# Swap by swap: a minibinder against an RTX toxin-activating lysine-acyltransferase

The target is an RTX toxin-activating lysine-acyltransferase from Burkholderiaceae, or possibly one domain of it.

Target sequence: MTTPTNTEQLARFAAEQAQRVIKKIPLLGPVSWLMMNNPSTRHAFFADLEWRVMPPLVLEQAKLYMKGEMPTAFVTWACLSEAVIERYMRPPFHLAPGDWKSGDQVFLIDLIAPYGGASEVLADLRQTALAGRVIHQVAPETSSSATVITV

Starting minibinder: SPLDFALRAMRLVFSPEEVKKVIEVLSGQSPESIYTLERLIEIVESTAYTDEDKEEIKRAARRAIRKLRQ

The predicted pose of the binder on its target:
Amino acid sequence: MTTPTNTEQLARFAAEQAQRVIKKIPLLGPVSWLMMNNPSTRHAFFADLEWRVMPPLVLEQAKLYMKGEMPTAFVTWACLSEAVIERYMRPPFHLAPGDWKSGDQVFLIDLIAPYGGASEVLADLRQTALAGRVIHQVAPETSSSATVITV
Amino acid sequence: SPLDFALRAMRLVFSPEEVKKVIEVLSGQSPESIYTLERLIEIVESTAYTDEDKEEIKRAARRAIRKLRQ
């Protein structure tokens, strides 16, 4: 049988989605270590991994930095549409599933470098994954307002 | 099940439109898909979708369940 049925297509889809996640699960150890040692992330809920960490890992819109076996930094970015940017700038300042790859404007989401080196991470991103791209960031001003900056 | 794992993986990155496409495929299967659609409704309640998108997805899944029960 050379043509897959609807059931076979669903099974292949399911296996593919499962593998995208399975490949990234081992990275949660290093990422969690960095988050624990970073004041702005150490009090995050475990459930926040679902909307904050797993999506960029699965989409390969993330980079983990190592010095030997020691994790040193973790950075994530999203590619946003104007509509998503407008929503993201309002409370709770979160990206929904599907938002991470909604458009062509690059936004830095998390940069976790508890031992320093944030500038070096950004320099590397500009030379590698985000070469030739303008990188934006949402900077909260109050609990209910934010502005867009260029990093 | 492999399909349950896939639904949980899907909730990480799929837009509401992509989820609705999966619902359409499930609604064209057999009455056993009702169980999977009920699982999808439960999974969507605990995701990062907006309240509006959660209701849109749940409405589509419930509609599919009703069609399968006919």

All structures and binding effects here are predicted by computation, and none has been measured.

## Design 1: R11F

With R11F, the binder scores above the starting design and becomes the reference, the best design so far, on which new swaps are made. In the binder's first helix, R11 forms a salt bridge with target E50, whereas F11 only grazes target P97. Elsewhere, binder M10 and L12 pick up packing on target Q17 and V21, and binder E18 pairs with target K101. The benefit may therefore come from how the binder settles as a whole.

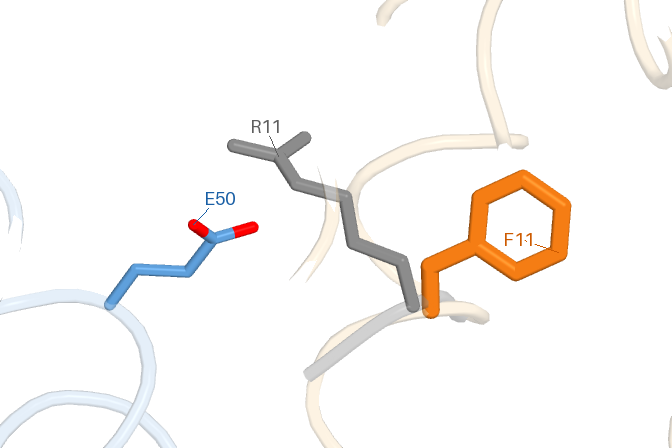
R11F near target E50, with the old side chain gray, the new one orange and target residues blue. Each close-up shows one of several predicted models, with close polar atoms joined by dashes; the description keeps to bonds found in a majority of the models.

## Design 2: T50Y

T50Y leaves predicted binding about the same. The loop threonine has no lasting target contact, while the larger tyrosine reaches target R87 and A96. Binder F14 meanwhile loses its packing on target Q17, which may offset the gain. The swap is not kept.

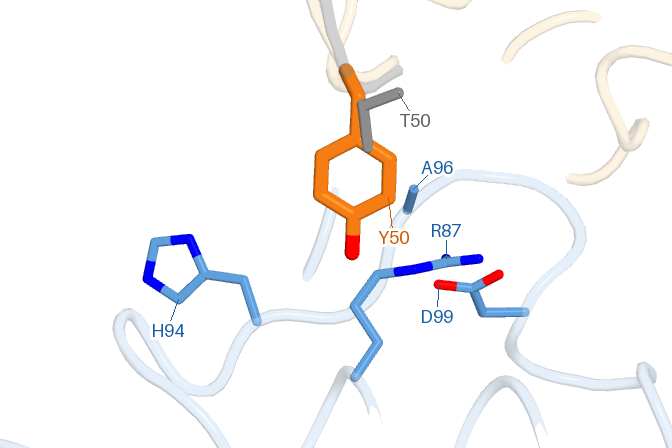
T50Y beside target R87, H94, A96 and D99.

## Design 3: V13K

Predicted binding is much weaker with V13K. The first-helix valine rests on target P55, V58 and L59, and its backbone hydrogen-bonds to that of target G98. Lysine gains a hydrogen bond to target Q17 but keeps only L59 of the old partners, and it brings its positive charge close to target R20. A long, charged side chain seems poorly suited to this nonpolar patch, and V13 stays.

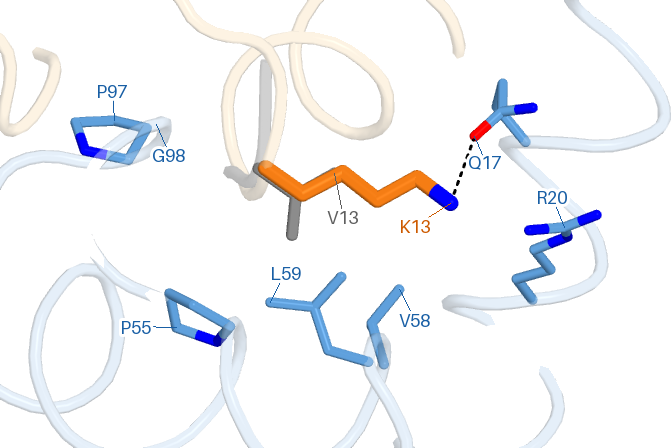
V13K with target Q17, R20, P55, V58, L59 and G98.

## Design 4: F5I and F14P

Together, F5I and F14P score far below the reference. Binder F5 normally lies against target A18, V21 and I22, and the loop residue F14 against target M1, F13 and Q17. The variant has no reliably predicted placement, so its contacts cannot be read. Removing both rings plausibly costs nonpolar packing, and proline restricts the backbone, but the effects cannot be separated. Both swaps are dropped.

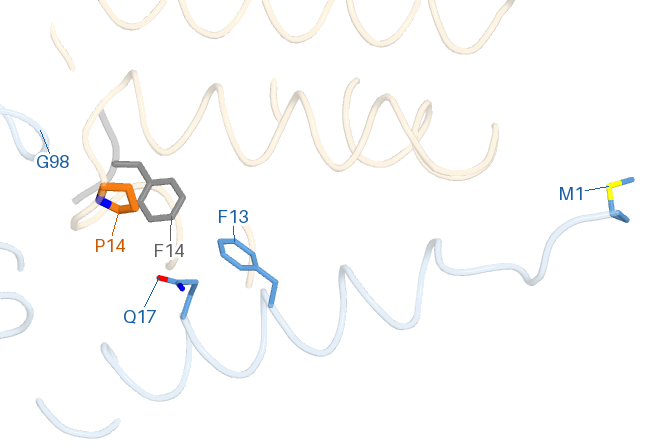
F14P with target M1, F13, Q17 and G98.

## Design 5: L12K, S15T and Y49R

The combination of L12K, S15T and Y49R makes predicted binding far weaker. In the reference, binder L12 sits against target V21, E50 and M54, while in the loops S15 brushes target P97 and G98 and Y49 rests on P97. Again the binder's position is too uncertain to interpret. Putting charges at these packing sites is a plausible cause, though no single swap can be blamed. The reference stands.

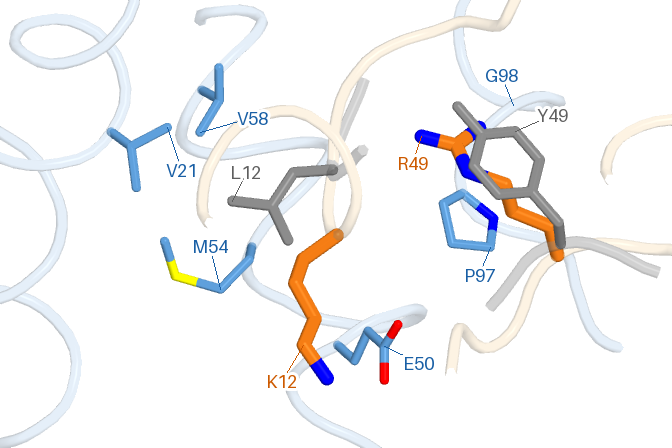
L12K and Y49R with target V21, E50, M54 and P97.

## Design 6: F14Y and V22L

F14Y with V22L scores about level with the reference. Tyrosine keeps the ring's packing on target M1 and F13 and hydrogen-bonds to target Q17. In the second helix, V22 only skims target L10 and F13, whereas leucine meets target P4. Binder M10 and L12 lose their packing on target Q17 and V21, so gains and losses may cancel. Neither swap is retained.

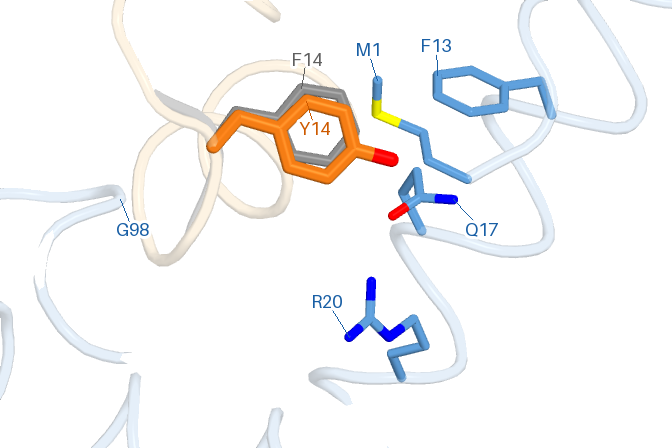
F14Y with target M1, F13 and Q17.

## Design 7: A6E, V13T and F14Y

Predicted binding is stronger with A6E, V13T and F14Y, and all three enter the reference. Threonine is branched like valine and keeps the packing on target P55, V58 and L59. The backbone bond to target G98 goes, but T13 hydrogen-bonds to target Q17, as does the backbone of binder A9.

The other new residues touch lightly. E6 grazes target A14 and A18, where alanine packed on A14, and Y14 trades the phenylalanine's firm packing for glancing contacts. The bonds to Q17 are an appealing explanation, but this design alone cannot divide the credit.

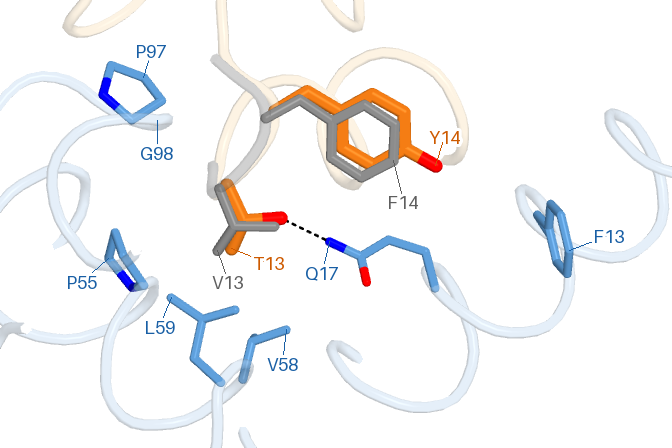
V13T and F14Y with target F13, Q17, P55, V58 and L59.

## Design 8: E32S and S33F

The pair E32S and S33F scores above the reference and is carried forward. Both sit in the binder's third helix, where neither original residue holds a steady target contact. S32 still has none, but F33 lies against target T7, and binder V25 gains packing on target P4 and T5. Better coverage of the target's N-terminal stretch may explain the gain, although a contribution from E32S cannot be excluded.

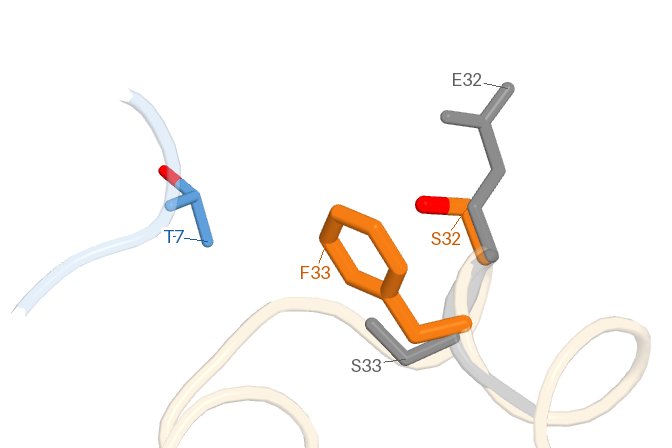
S33F and E32S with target T7.

## Design 9: E6A

Reverting with E6A makes predicted binding much weaker. Alanine restores the packing on target A14, which glutamate only brushes. However, binder A9 and T13 lose their hydrogen bonds to target Q17, and binder L12 slips off target V21. E6 stays: it matters in this background, perhaps by influencing how the first helix sits, since its own contacts explain little.

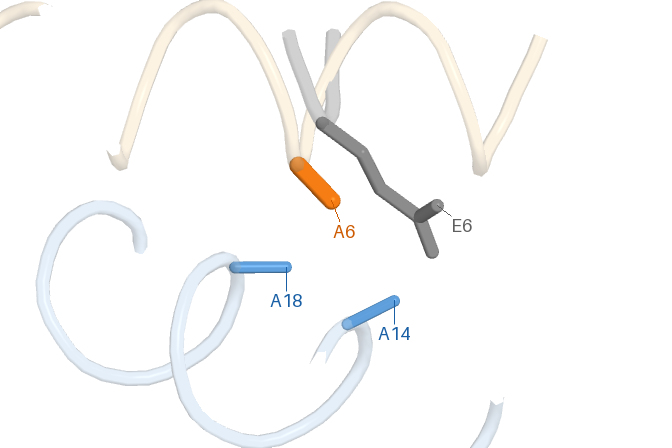
E6A beside target A14 and A18.

## Design 10: M10I, T13V and A48L

A design carrying M10I, T13V and A48L scores below the reference. I10 packs on target F13 and Q17, where methionine makes only light contact, and the loop residue L48 adds target E50 to alanine's partners, W51 and P97. V13 regains the backbone bond to target G98, but neither it nor binder A9 now hydrogen-bonds to Q17. The added packing and a new bond from binder Y14 to Q17 apparently fail to compensate, and the set is discarded.

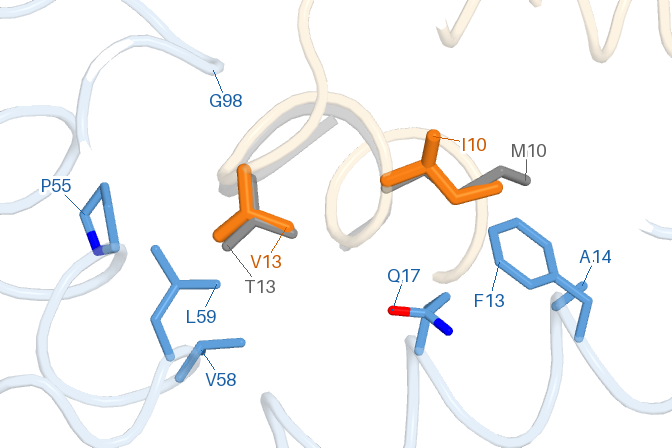
T13V and M10I with target F13, Q17, P55, V58, L59 and G98.

## Design 11: V22A, A48R and Y49R

With V22A, A48R and Y49R, predicted binding is far weaker. V22 rests on target P4 and L10, but the shorter alanine hardly reaches L10, and nearby binder V25 loses target P4, T5 and T7. R48 gives up target P97 while hydrogen-bonding to target E50 and H94, and R49 keeps tyrosine's contact with P97. Lost packing along the second helix may outweigh the new polar contacts, though the arginines could also be costly. None is kept.

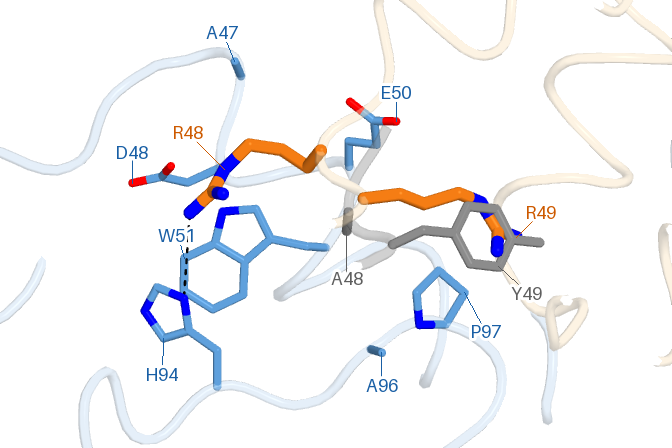
A48R and Y49R with target E50, W51, H94 and P97.

## Design 12: T13V

On its own, T13V scores far below the reference. Valine covers the same target P55, V58 and L59 and recovers the backbone bond to target G98, but it has no hydroxyl to offer target Q17. The salt bridge from binder E18 to target K101 also disappears. This isolated swap supports keeping threonine, probably because it combines compact packing with a hydrogen bond. Lysine reached Q17 too, but sacrificed most of the packing.

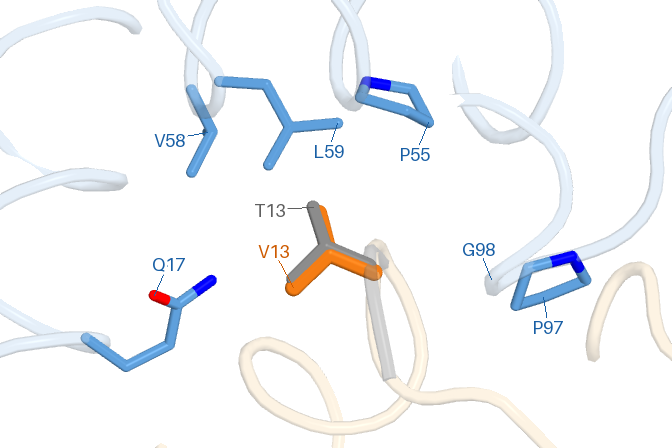
T13V with target Q17, P55, V58, L59 and G98.

## Design 13: F5P

F5P leaves predicted binding much weaker. The phenylalanine spans target A18, V21, I22 and I25, whereas proline makes no lasting contact, and binder V25 also lets go of target P4, T5 and T7. Proline both removes a broad nonpolar surface and may distort the first helix. F5 remains.

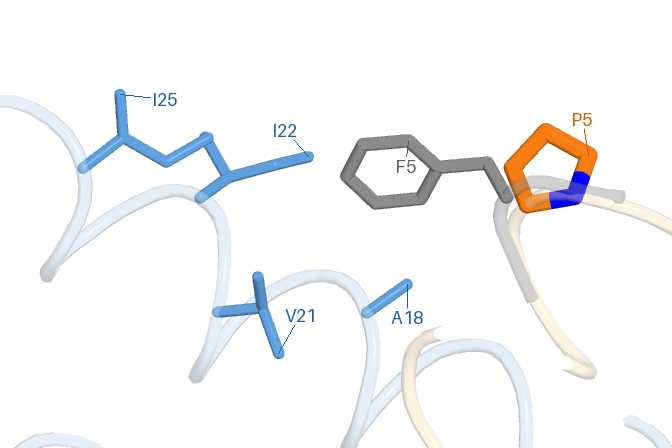
F5P with target A18, V21, I22 and I25.

## Design 14: E24D

The E24D variant scores below the reference and is set aside. Neither side chain at this second-helix position has a steady target contact, so direct interactions do not explain the drop. Neighboring binder V25 loses target P4, T5 and T7. Aspartate favors helices less than glutamate does, which could unsettle this segment.

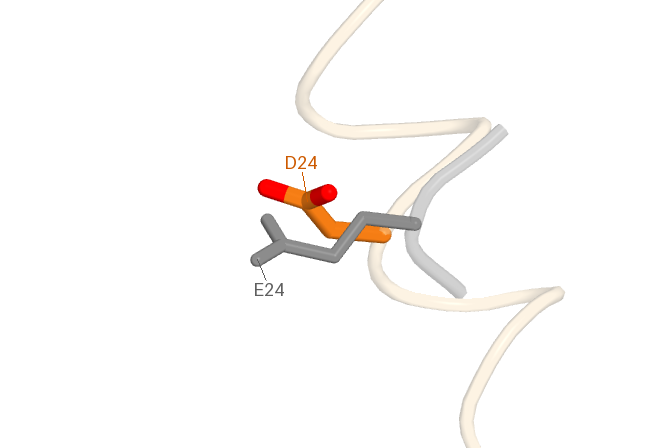
E24D, with no target residue near enough to be drawn.

## Design 15: T50Y and E56A

Predicted binding is essentially unchanged by T50Y with E56A. T50 just brushes target R87, while tyrosine packs on R87 and A96 and hydrogen-bonds to target D99. Position 56, in the binder's fourth helix, has no steady contact either way. The extra loop contacts bring no evident benefit, and the reference holds.

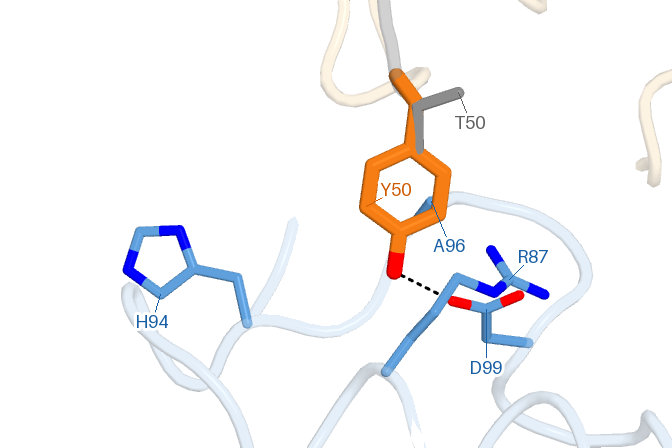
T50Y with target R87, H94, A96 and D99.

## Design 16: V22L and T50Y

V22L plus T50Y also scores roughly even with the reference. Y50 again packs on target R87 and A96, this time hydrogen-bonding to both R87 and D99. L22 keeps valine's contact with target L10 but loses P4, and binder V25 loses target P4 and T7. Both swaps appear tolerated, and neither is adopted.

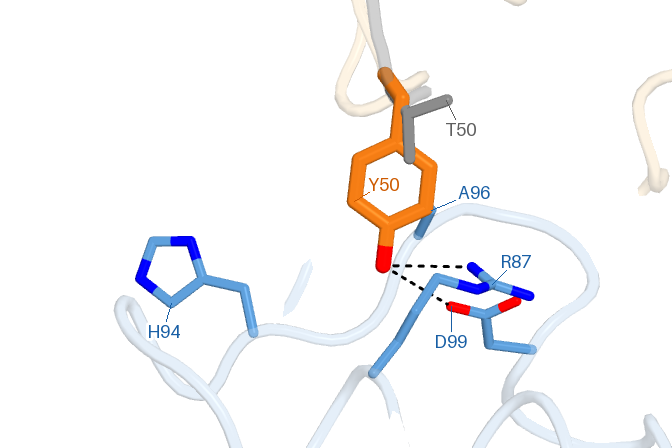
T50Y shown against target R87, H94, A96 and D99.

## The final design

Design 8 is the best overall, carrying A6E, R11F, V13T, F14Y, E32S and S33F. It scores far above the start, and its interface is predicted with confidence.

Final sequence: SPLDFELRAMFLTYSPEEVKKVIEVLSGQSPSFIYTLERLIEIVESTAYTDEDKEEIKRAARRAIRKLRQ

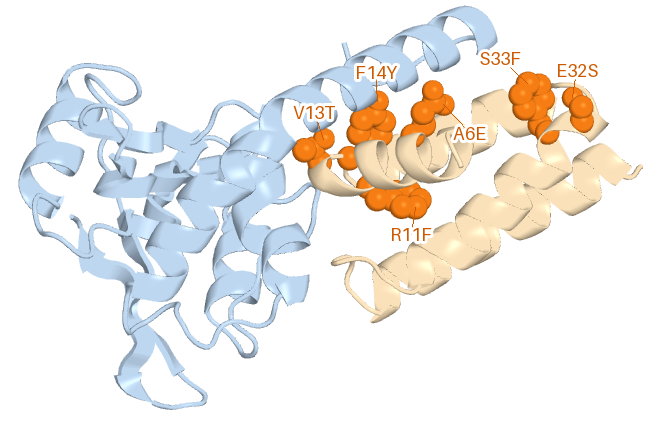
The final complex, with the target pale blue, the binder pale orange and side chains that differ from the start as orange spheres.

## What this target wants from a binder

The predictions favor a first helix that lays nonpolar side chains along the target: F5 on target A18, V21, I22 and I25, and L12 on target V21, E50 and M54. Position 13 does best with threonine, which covers target P55, V58 and L59 while hydrogen-bonding to target Q17, a residue also held by the backbone of binder A9. Glutamate is preferred over alanine at position 6, and phenylalanine over arginine at 11, although neither makes much direct contact.

Around this core, binder V22, V25, L26 and F33 provide nonpolar cover for the target's N-terminal stretch from P4 to L10. Binder A48 and Y49 rest on target P97, and binder R8 and E18 form salt bridges with target E50 and K101.

The predictions argue against proline at binder position 5, lysine or valine at 13, and aspartate at 24. Combinations that put positive charge at 12, 48 or 49 also fare poorly, though the individual causes are unresolved. Tyrosine at 50 adds contacts without a predicted gain, so a larger interface is not by itself a reason to keep a swap.